The target was a coiled coil domain-containing protein from the bacterium Methylomonas lenta, or possibly one domain of it. The binding site lay on its helices and mixed nonpolar side chains with charged and polar ones.

Target sequence: MCASVPTPFKIAAMLDLSEYTDAHQSLKPNNSKEHIMKTKNEYIEILATELKELSAEIDVLTEKADKASDLVKQSCVENIEGLRSKQAAAIEKMQELEESRGEAWEELKHTADSIWDELRTGLSAVAAKFK

The binder was a nanobody, a single antibody domain with three recognition loops, CDR1, CDR2 and CDR3.

Starting sequence: QVQLVESGGGSVQAGGSLRLSCAASGYTDSINAMGWFRQAPGKEREGVAALITFAPLTYYADSVKGRFTVSLDNAKNTVYLQMNSLKPEDTALYYCAAGGRIRRRMLREESFDYWGQGTQVTVSA

In silico complex, binder last:
Amino acid sequence: MCASVPTPFKIAAMLDLSEYTDAHQSLKPNNSKEHIMKTKNEYIEILATELKELSAEIDVLTEKADKASDLVKQSCVENIEGLRSKQAAAIEKMQELEESRGEAWEELKHTADSIWDELRTGLSAVAAKFK
Amino acid sequence: QVQLVESGGGSVQAGGSLRLSCAASGYTDSINAMGWFRQAPGKEREGVAALITFAPLTYYADSVKGRFTVSLDNAKNTVYLQMNSLKPEDTALYYCAAGGRIRRRMLREESFDYWGQGTQVTVSA
Repeated sequence: MCASVPTPFKIAAMLDLSEYTDAHQSLKPNNSKEHIMKTKNEYIEILATELKELSAEIDVLTEKADKASDLVKQSCVENIEGLRSKQAAAIEKMQELEESRGEAWEELKHTADSIWDELRTGLSAVAAKFK
Repeated sequence: QVQLVESGGGSVQAGGSLRLSCAASGYTDSINAMGWFRQAPGKEREGVAALITFAPLTYYADSVKGRFTVSLDNAKNTVYLQMNSLKPEDTALYYCAAGGRIRRRMLREESFDYWGQGTQVTVSA
């Protein structure tokens, strides 16, 4: 049985992170890549916004699985556990991003993007079982 | 602004249990973490337990692991601290905390922006 997790407080919570902008401290003109990209705080805000939405969807799917027949419920258990594992990995990556300094956060973007992609893909796969 | 109101404190004999509650109200959309801190007389305030409000992640001080459980009821915007096997060393003023930041050291005060007034827990030998 997949238990409910706390549903997220909404997206506005991540705006409090915007005042911590490491990029301005380390980014005198010699790092032009940042002119195209969002600041660390904006990136974190975007990730947190989506993660809270994805987390809410996991909760919905968990509830649907809990109310489904034993056969459907059993077919979802591993997939939902996998989503919870990816959710935890995403939280850990956000913690890593939050604590990174200077331009180090840019090296973390590829791993973070991959984790969010895996969440989106996994969610779609589980949701398809209820269509 | 977020307001936090703690309740459930009291006096109990060692080995007993208490459950603290902390109701959050106001502009709670900005909250991604909630937790409990405590301050004994003459000591610095220390982190006890915390959780991420949208994920099944909890954090505990070593001194309370296995005895205390933090949980959240999102429908009521209320975080709880179930305290079992209480010891005289657990005597303190317990504060609820809430914030938007998600840091590796979730039991540090810097991770939290809003604080309650505290509820007293007294554990007699």

Residues are numbered sequentially along each chain, not by an antibody convention. Every structure and every effect on binding described here came from computation, not experiment.

At the start, the binder's CDR1 met target Lys52. CDR2 covered target Leu51, Lys52, Gln87, Ala88 and Ile91 and reached Gln95, while CDR3 lay along Gln95, Glu98 and Glu99. Each trial made one substitution in the parent sequence, the best design up to that point.

## Trial 1: R101L

Binder Arg101, in CDR3, formed a salt bridge with target Glu98. R101L left the binder about as sticky toward the target in the prediction. Leucine only grazed Glu98, and the binder shifted position. The salt bridge seemed dispensable, perhaps because water competes well for exposed charges.

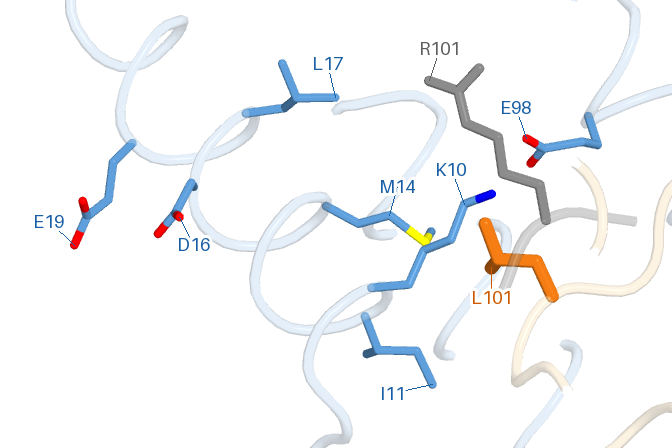
R101L with target Glu98, Lys10, Ile11 and Met14, showing the old side chain in gray, the new one in orange and target residues in blue. Dashes in these pictures mark polar contacts in a single prediction; a bond that most other predictions lack is treated as absent in the text.

## Trial 2: A55M

Binder Ala55, in CDR2, packed against target Gln87 and Ile91. Introduced into the parent sequence, A55M produced no net change in predicted binding. Methionine kept the same partners, but the binder moved, gaining some contacts and losing others, including that of its Ile52 with target Ile91. These changes may have cancelled out.

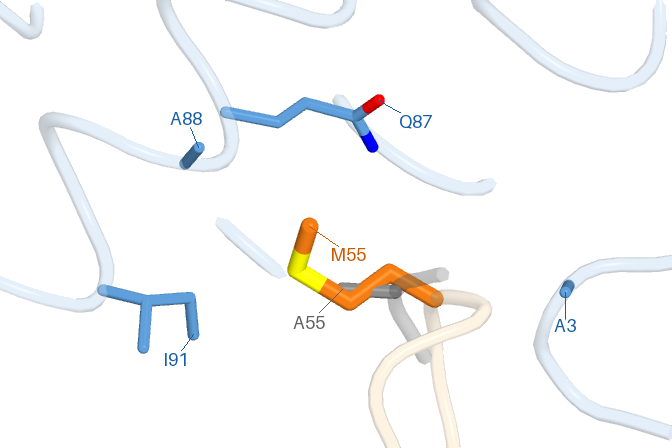
A55M with target Gln87, Ala88 and Ile91.

## Trial 3: T53L

Binder Thr53, also in CDR2, had no stable contact with the target. With T53L, predicted affinity declined from that of the parent sequence. Leucine found no lasting partner either, and the binder shifted, parting its Ile52 from target Ile91. Threonine may have helped to shape the loop.

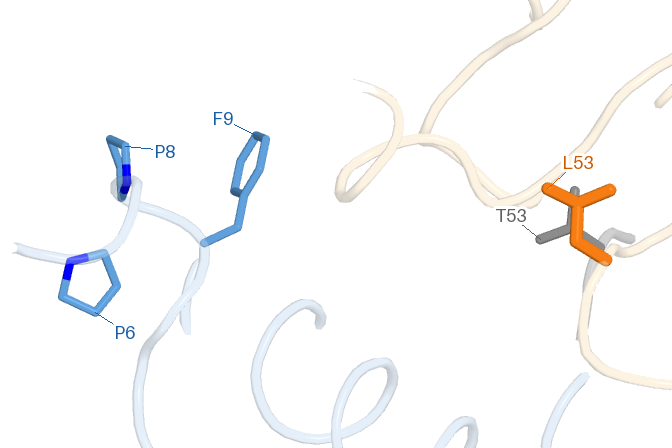
T53L with target Pro6, Pro8 and Phe9.

## Trial 4: D29K

Binder Asp29, in CDR1, only brushed target Lys52. After D29K, the predicted affinity was about the same. The binder moved, Lys29 hydrogen-bonded to Lys52 through the backbone, and binder Ile52 lost target Ile91. A backbone bond needs no particular side chain, which may explain why reversing the charge mattered so little.

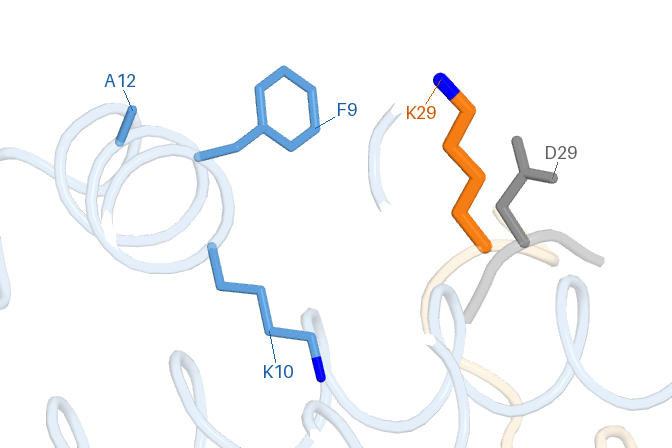
D29K with target Phe9, Lys10 and Ala12.

## Trial 5: T53V

T53V replaced binder Thr53, which lacked a steady target partner, with a residue of similar shape. It rendered the modelled binder less sticky. Valine packed against target Phe9, but binder Ile52 and Ala55 lost Ile91, and binder Arg103 lost its backbone hydrogen bond to Gln95. Leucine and valine both lack threonine's hydroxyl, suggesting that this group supported the loop.

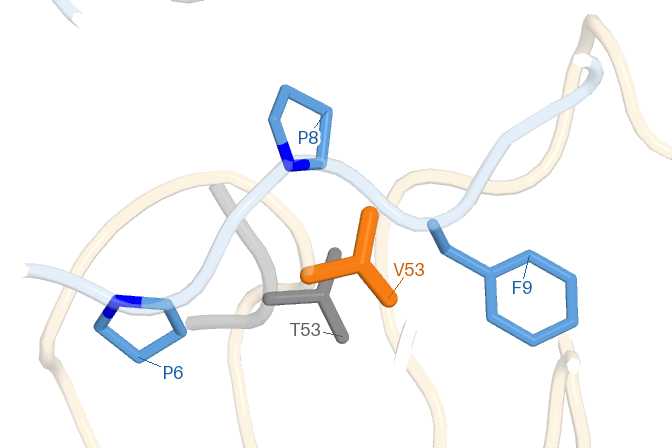
T53V with target Pro6, Pro8 and Phe9.

## Trial 6: M106L

Binder Met106, in CDR3, made only glancing contact with target Gln95. M106L produced a gain in predicted binding and was carried into the parent sequence. Leucine had no persistent target contact, but the binder resettled, with its Ile102 gaining target Met94 and its Ala55 losing Ile91. The benefit was probably indirect, perhaps through the way CDR3 sat.

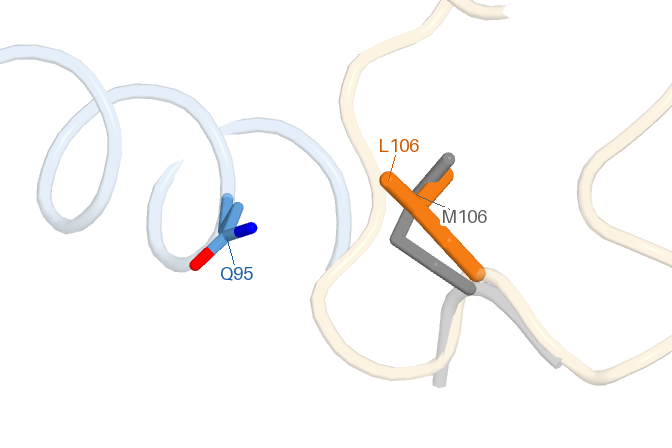
M106L with target Gln95.

## Trial 7: D29R

In the new parent sequence, binder Asp29 had a backbone hydrogen bond to target Lys52. With D29R, computed affinity showed no real departure from the parent's. Arginine kept that bond, again suggesting that the side chain contributed little.

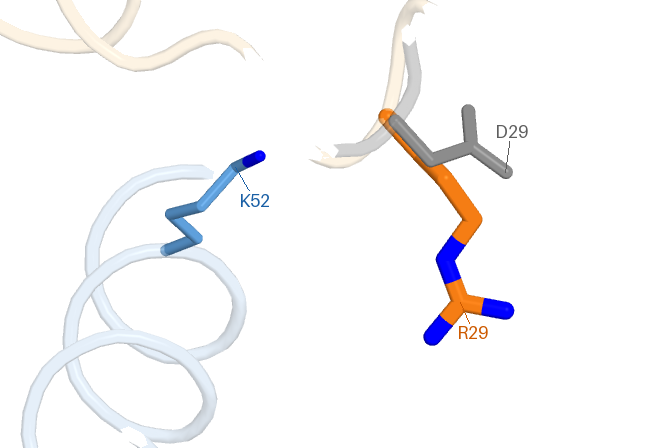
D29R with target Lys52.

## Trial 8: I102K

Binder Ile102, in CDR3, rested against target Met94 and Gln95. After I102K, the predicted affinity was far lower. No reliable binding arrangement emerged, so the new contacts could not be described. A plausible reason was the cost of placing a charge where a nonpolar side chain had packed, even with target Glu98 nearby.

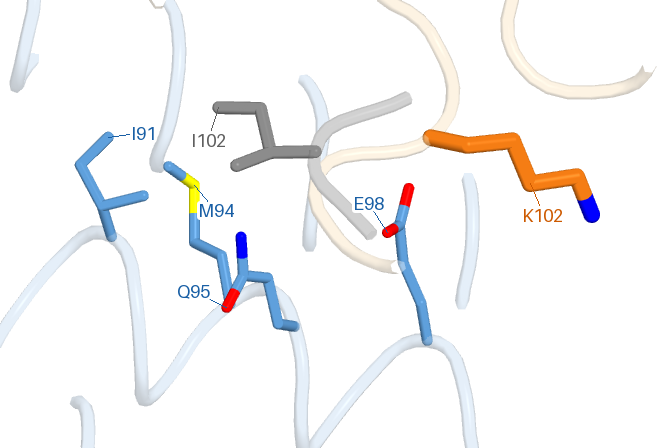
I102K with target Ile91, Met94, Gln95 and Glu98.

## Trial 9: L57I

Binder Leu57, in CDR2, now packed against target Ile91 alone. L57I made the binder stickier in the prediction and joined M106L in the parent sequence. The binder shifted, and isoleucine reached both Ala88 and Ile91. Isoleucine branches closer to the backbone than leucine does, which may have fitted this nonpolar patch better.

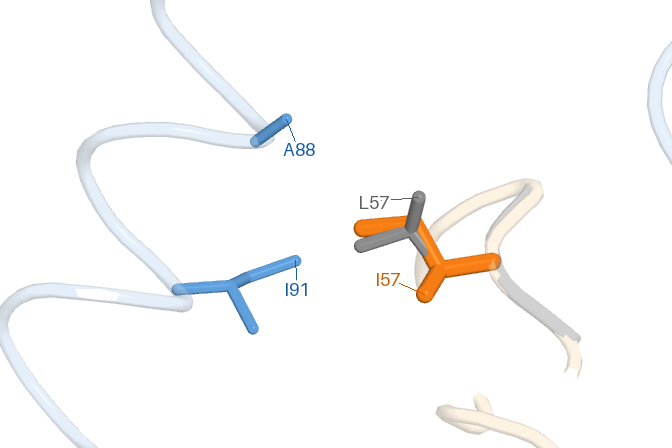
L57I with target Ala88 and Ile91, the old binder superimposed on the new pose.

## Trial 10: D29V

Binder Asp29 was once more only at the edge of target Lys52. Introducing D29V produced no net change in expected binding. The binder moved and valine made the backbone hydrogen bond to Lys52, so a nonpolar residue apparently served as well as a charged one.

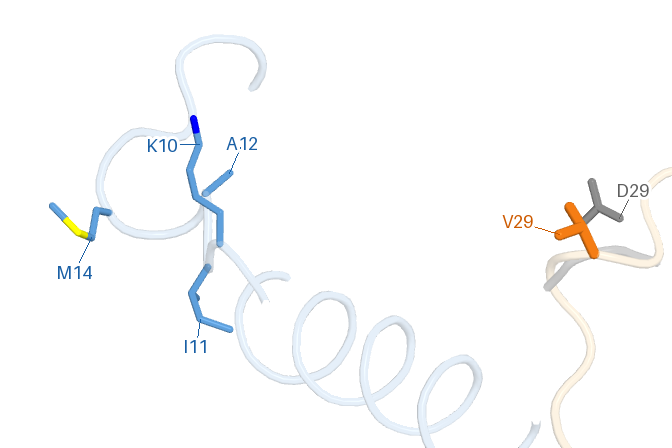
D29V with target Lys10, Ile11, Ala12 and Met14.

## Trial 11: R105K

Binder Arg105, in CDR3, held no steady contact with the target at this stage. Under R105K, predicted affinity stayed level with that of the parent sequence. The binder shifted, but lysine likewise stayed unengaged. Keeping the positive charge at a free position probably disturbed little.

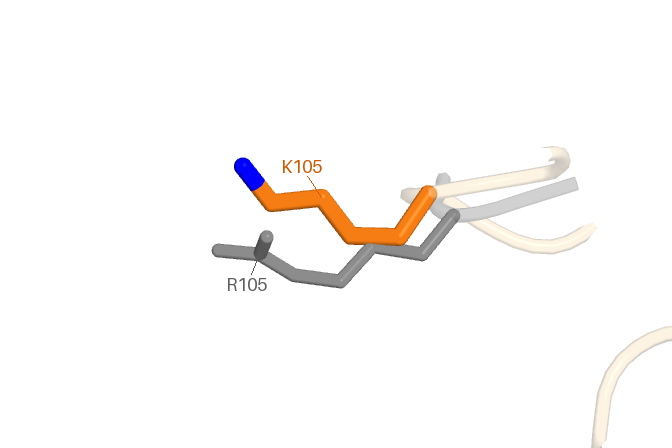
R105K, with no target residue close enough to be drawn.

## Trial 12: A55L

Binder Ala55 now touched only target Gln87. After A55L, the modelled affinity was lower. Leucine packed against Gln87 and Ile91, and as the binder moved, its Ile102 also reached Ile91. The added contacts did not explain the loss. Branched leucine may have been harder to accommodate than flexible methionine, although the two were tried in different parent sequences.

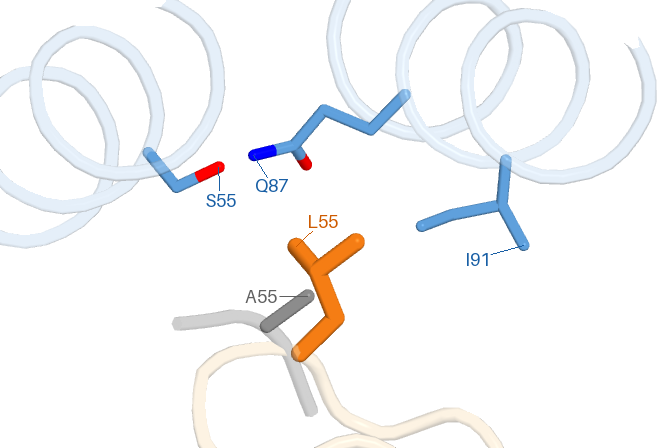
A55L with target Ser55, Gln87 and Ile91.

## Trial 13: D29E

D29E lengthened binder Asp29, which lightly touched target Lys52, while keeping its charge. It left the binder neither more nor less sticky in the prediction. The binder shifted and glutamate made the familiar backbone bond to Lys52. Positive, negative and nonpolar replacements had now behaved alike, implying that side-chain identity mattered little here.

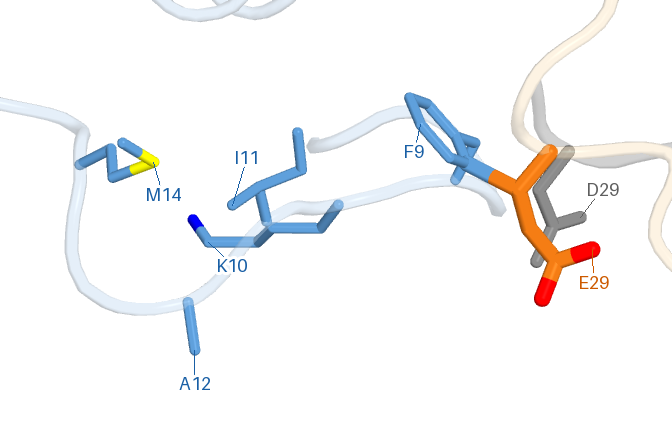
D29E with target Phe9, Lys10, Ile11, Ala12 and Met14.

## Trial 14: I102V

In this parent sequence, binder Ile102 packed against target Gln95. I102V produced a loss in computed binding. Valine touched both Met94 and Gln95, so no missing partner accounted for the result. Being one carbon smaller, it may have filled the space less well. Together with I102K, this suggested a need for both nonpolar character and sufficient bulk.

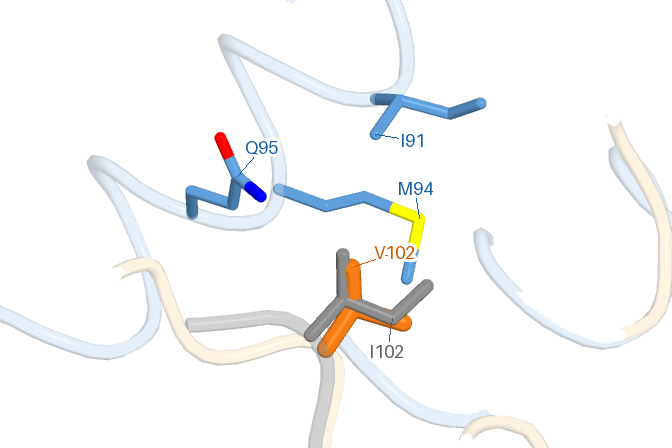
I102V with target Ile91, Met94 and Gln95.

## Trial 15: N32D

Binder Asn32, in CDR1, packed against target Lys52 and hydrogen-bonded to it. With N32D, predicted affinity improved on the parent sequence, and the substitution was kept. Aspartate preserved the packing and formed a salt bridge with Lys52, the likely source of the gain, since it added a complementary charge with little change in size.

The binder also moved, which may have contributed. Its Ile57 gained target Gln87, Ile102 made a backbone hydrogen bond to Gln95, and Arg103 hydrogen-bonded to Asn41. In exchange, binder Phe54 lost Ile91, Ala55 lost Gln87, and Tyr59 lost its hydrogen bond to Gln95.

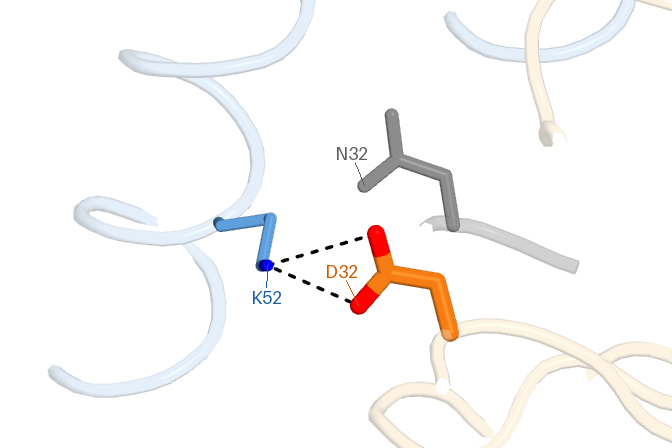
N32D with target Lys52.

## The resulting design

The best design carried M106L, L57I and N32D. Its predicted binding was far better than that of the starting design, with moderate confidence in the modelled interface.

Final sequence: QVQLVESGGGSVQAGGSLRLSCAASGYTDSIDAMGWFRQAPGKEREGVAALITFAPITYYADSVKGRFTVSLDNAKNTVYLQMNSLKPEDTALYYCAAGGRIRRRLLREESFDYWGQGTQVTVSA

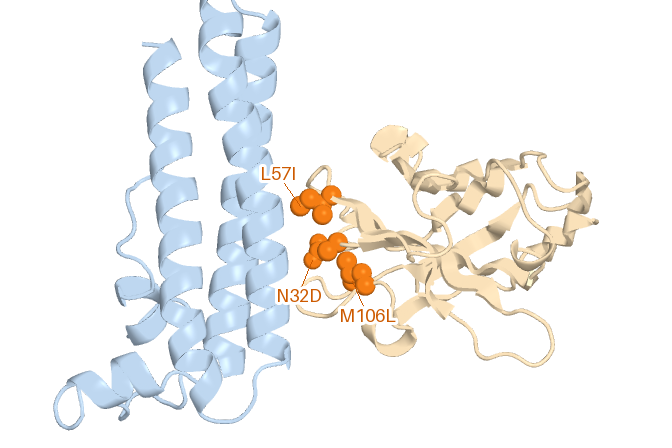
The whole final complex, with the target in pale blue, the binder in pale orange and side chains that differ from the start as orange spheres.

## What the target wanted

The predictions favored an acidic side chain at binder position 32, facing target Lys52, and close nonpolar packing along the helices. Isoleucine was preferred to leucine at binder position 57, against target Gln87, Ala88 and Ile91, and to valine or lysine at 102, against Met94. In the final model, binder Ile52 also packed on Ile91, Phe54 on Leu51, Lys52 and Ser55, and Pro56 on Arg84, though none of these three was varied.

The target's acidic stretch was met by CDR3 arginines: Arg103 and Arg104 paired with Glu98, Arg105 with Glu92 and Glu99, and Arg108 with Glu99. This suggested a preference for positive charge there, but the individual bridges were not tested in that arrangement, and an earlier one from Arg101 had seemed dispensable.

Away from direct contact, the predictions favored leucine over methionine at binder position 106 and keeping threonine at 53, while position 29 tolerated every replacement tried. They argued against leucine or valine at 53, leucine at 55, a smaller residue at 102 and, most strongly, lysine at 102.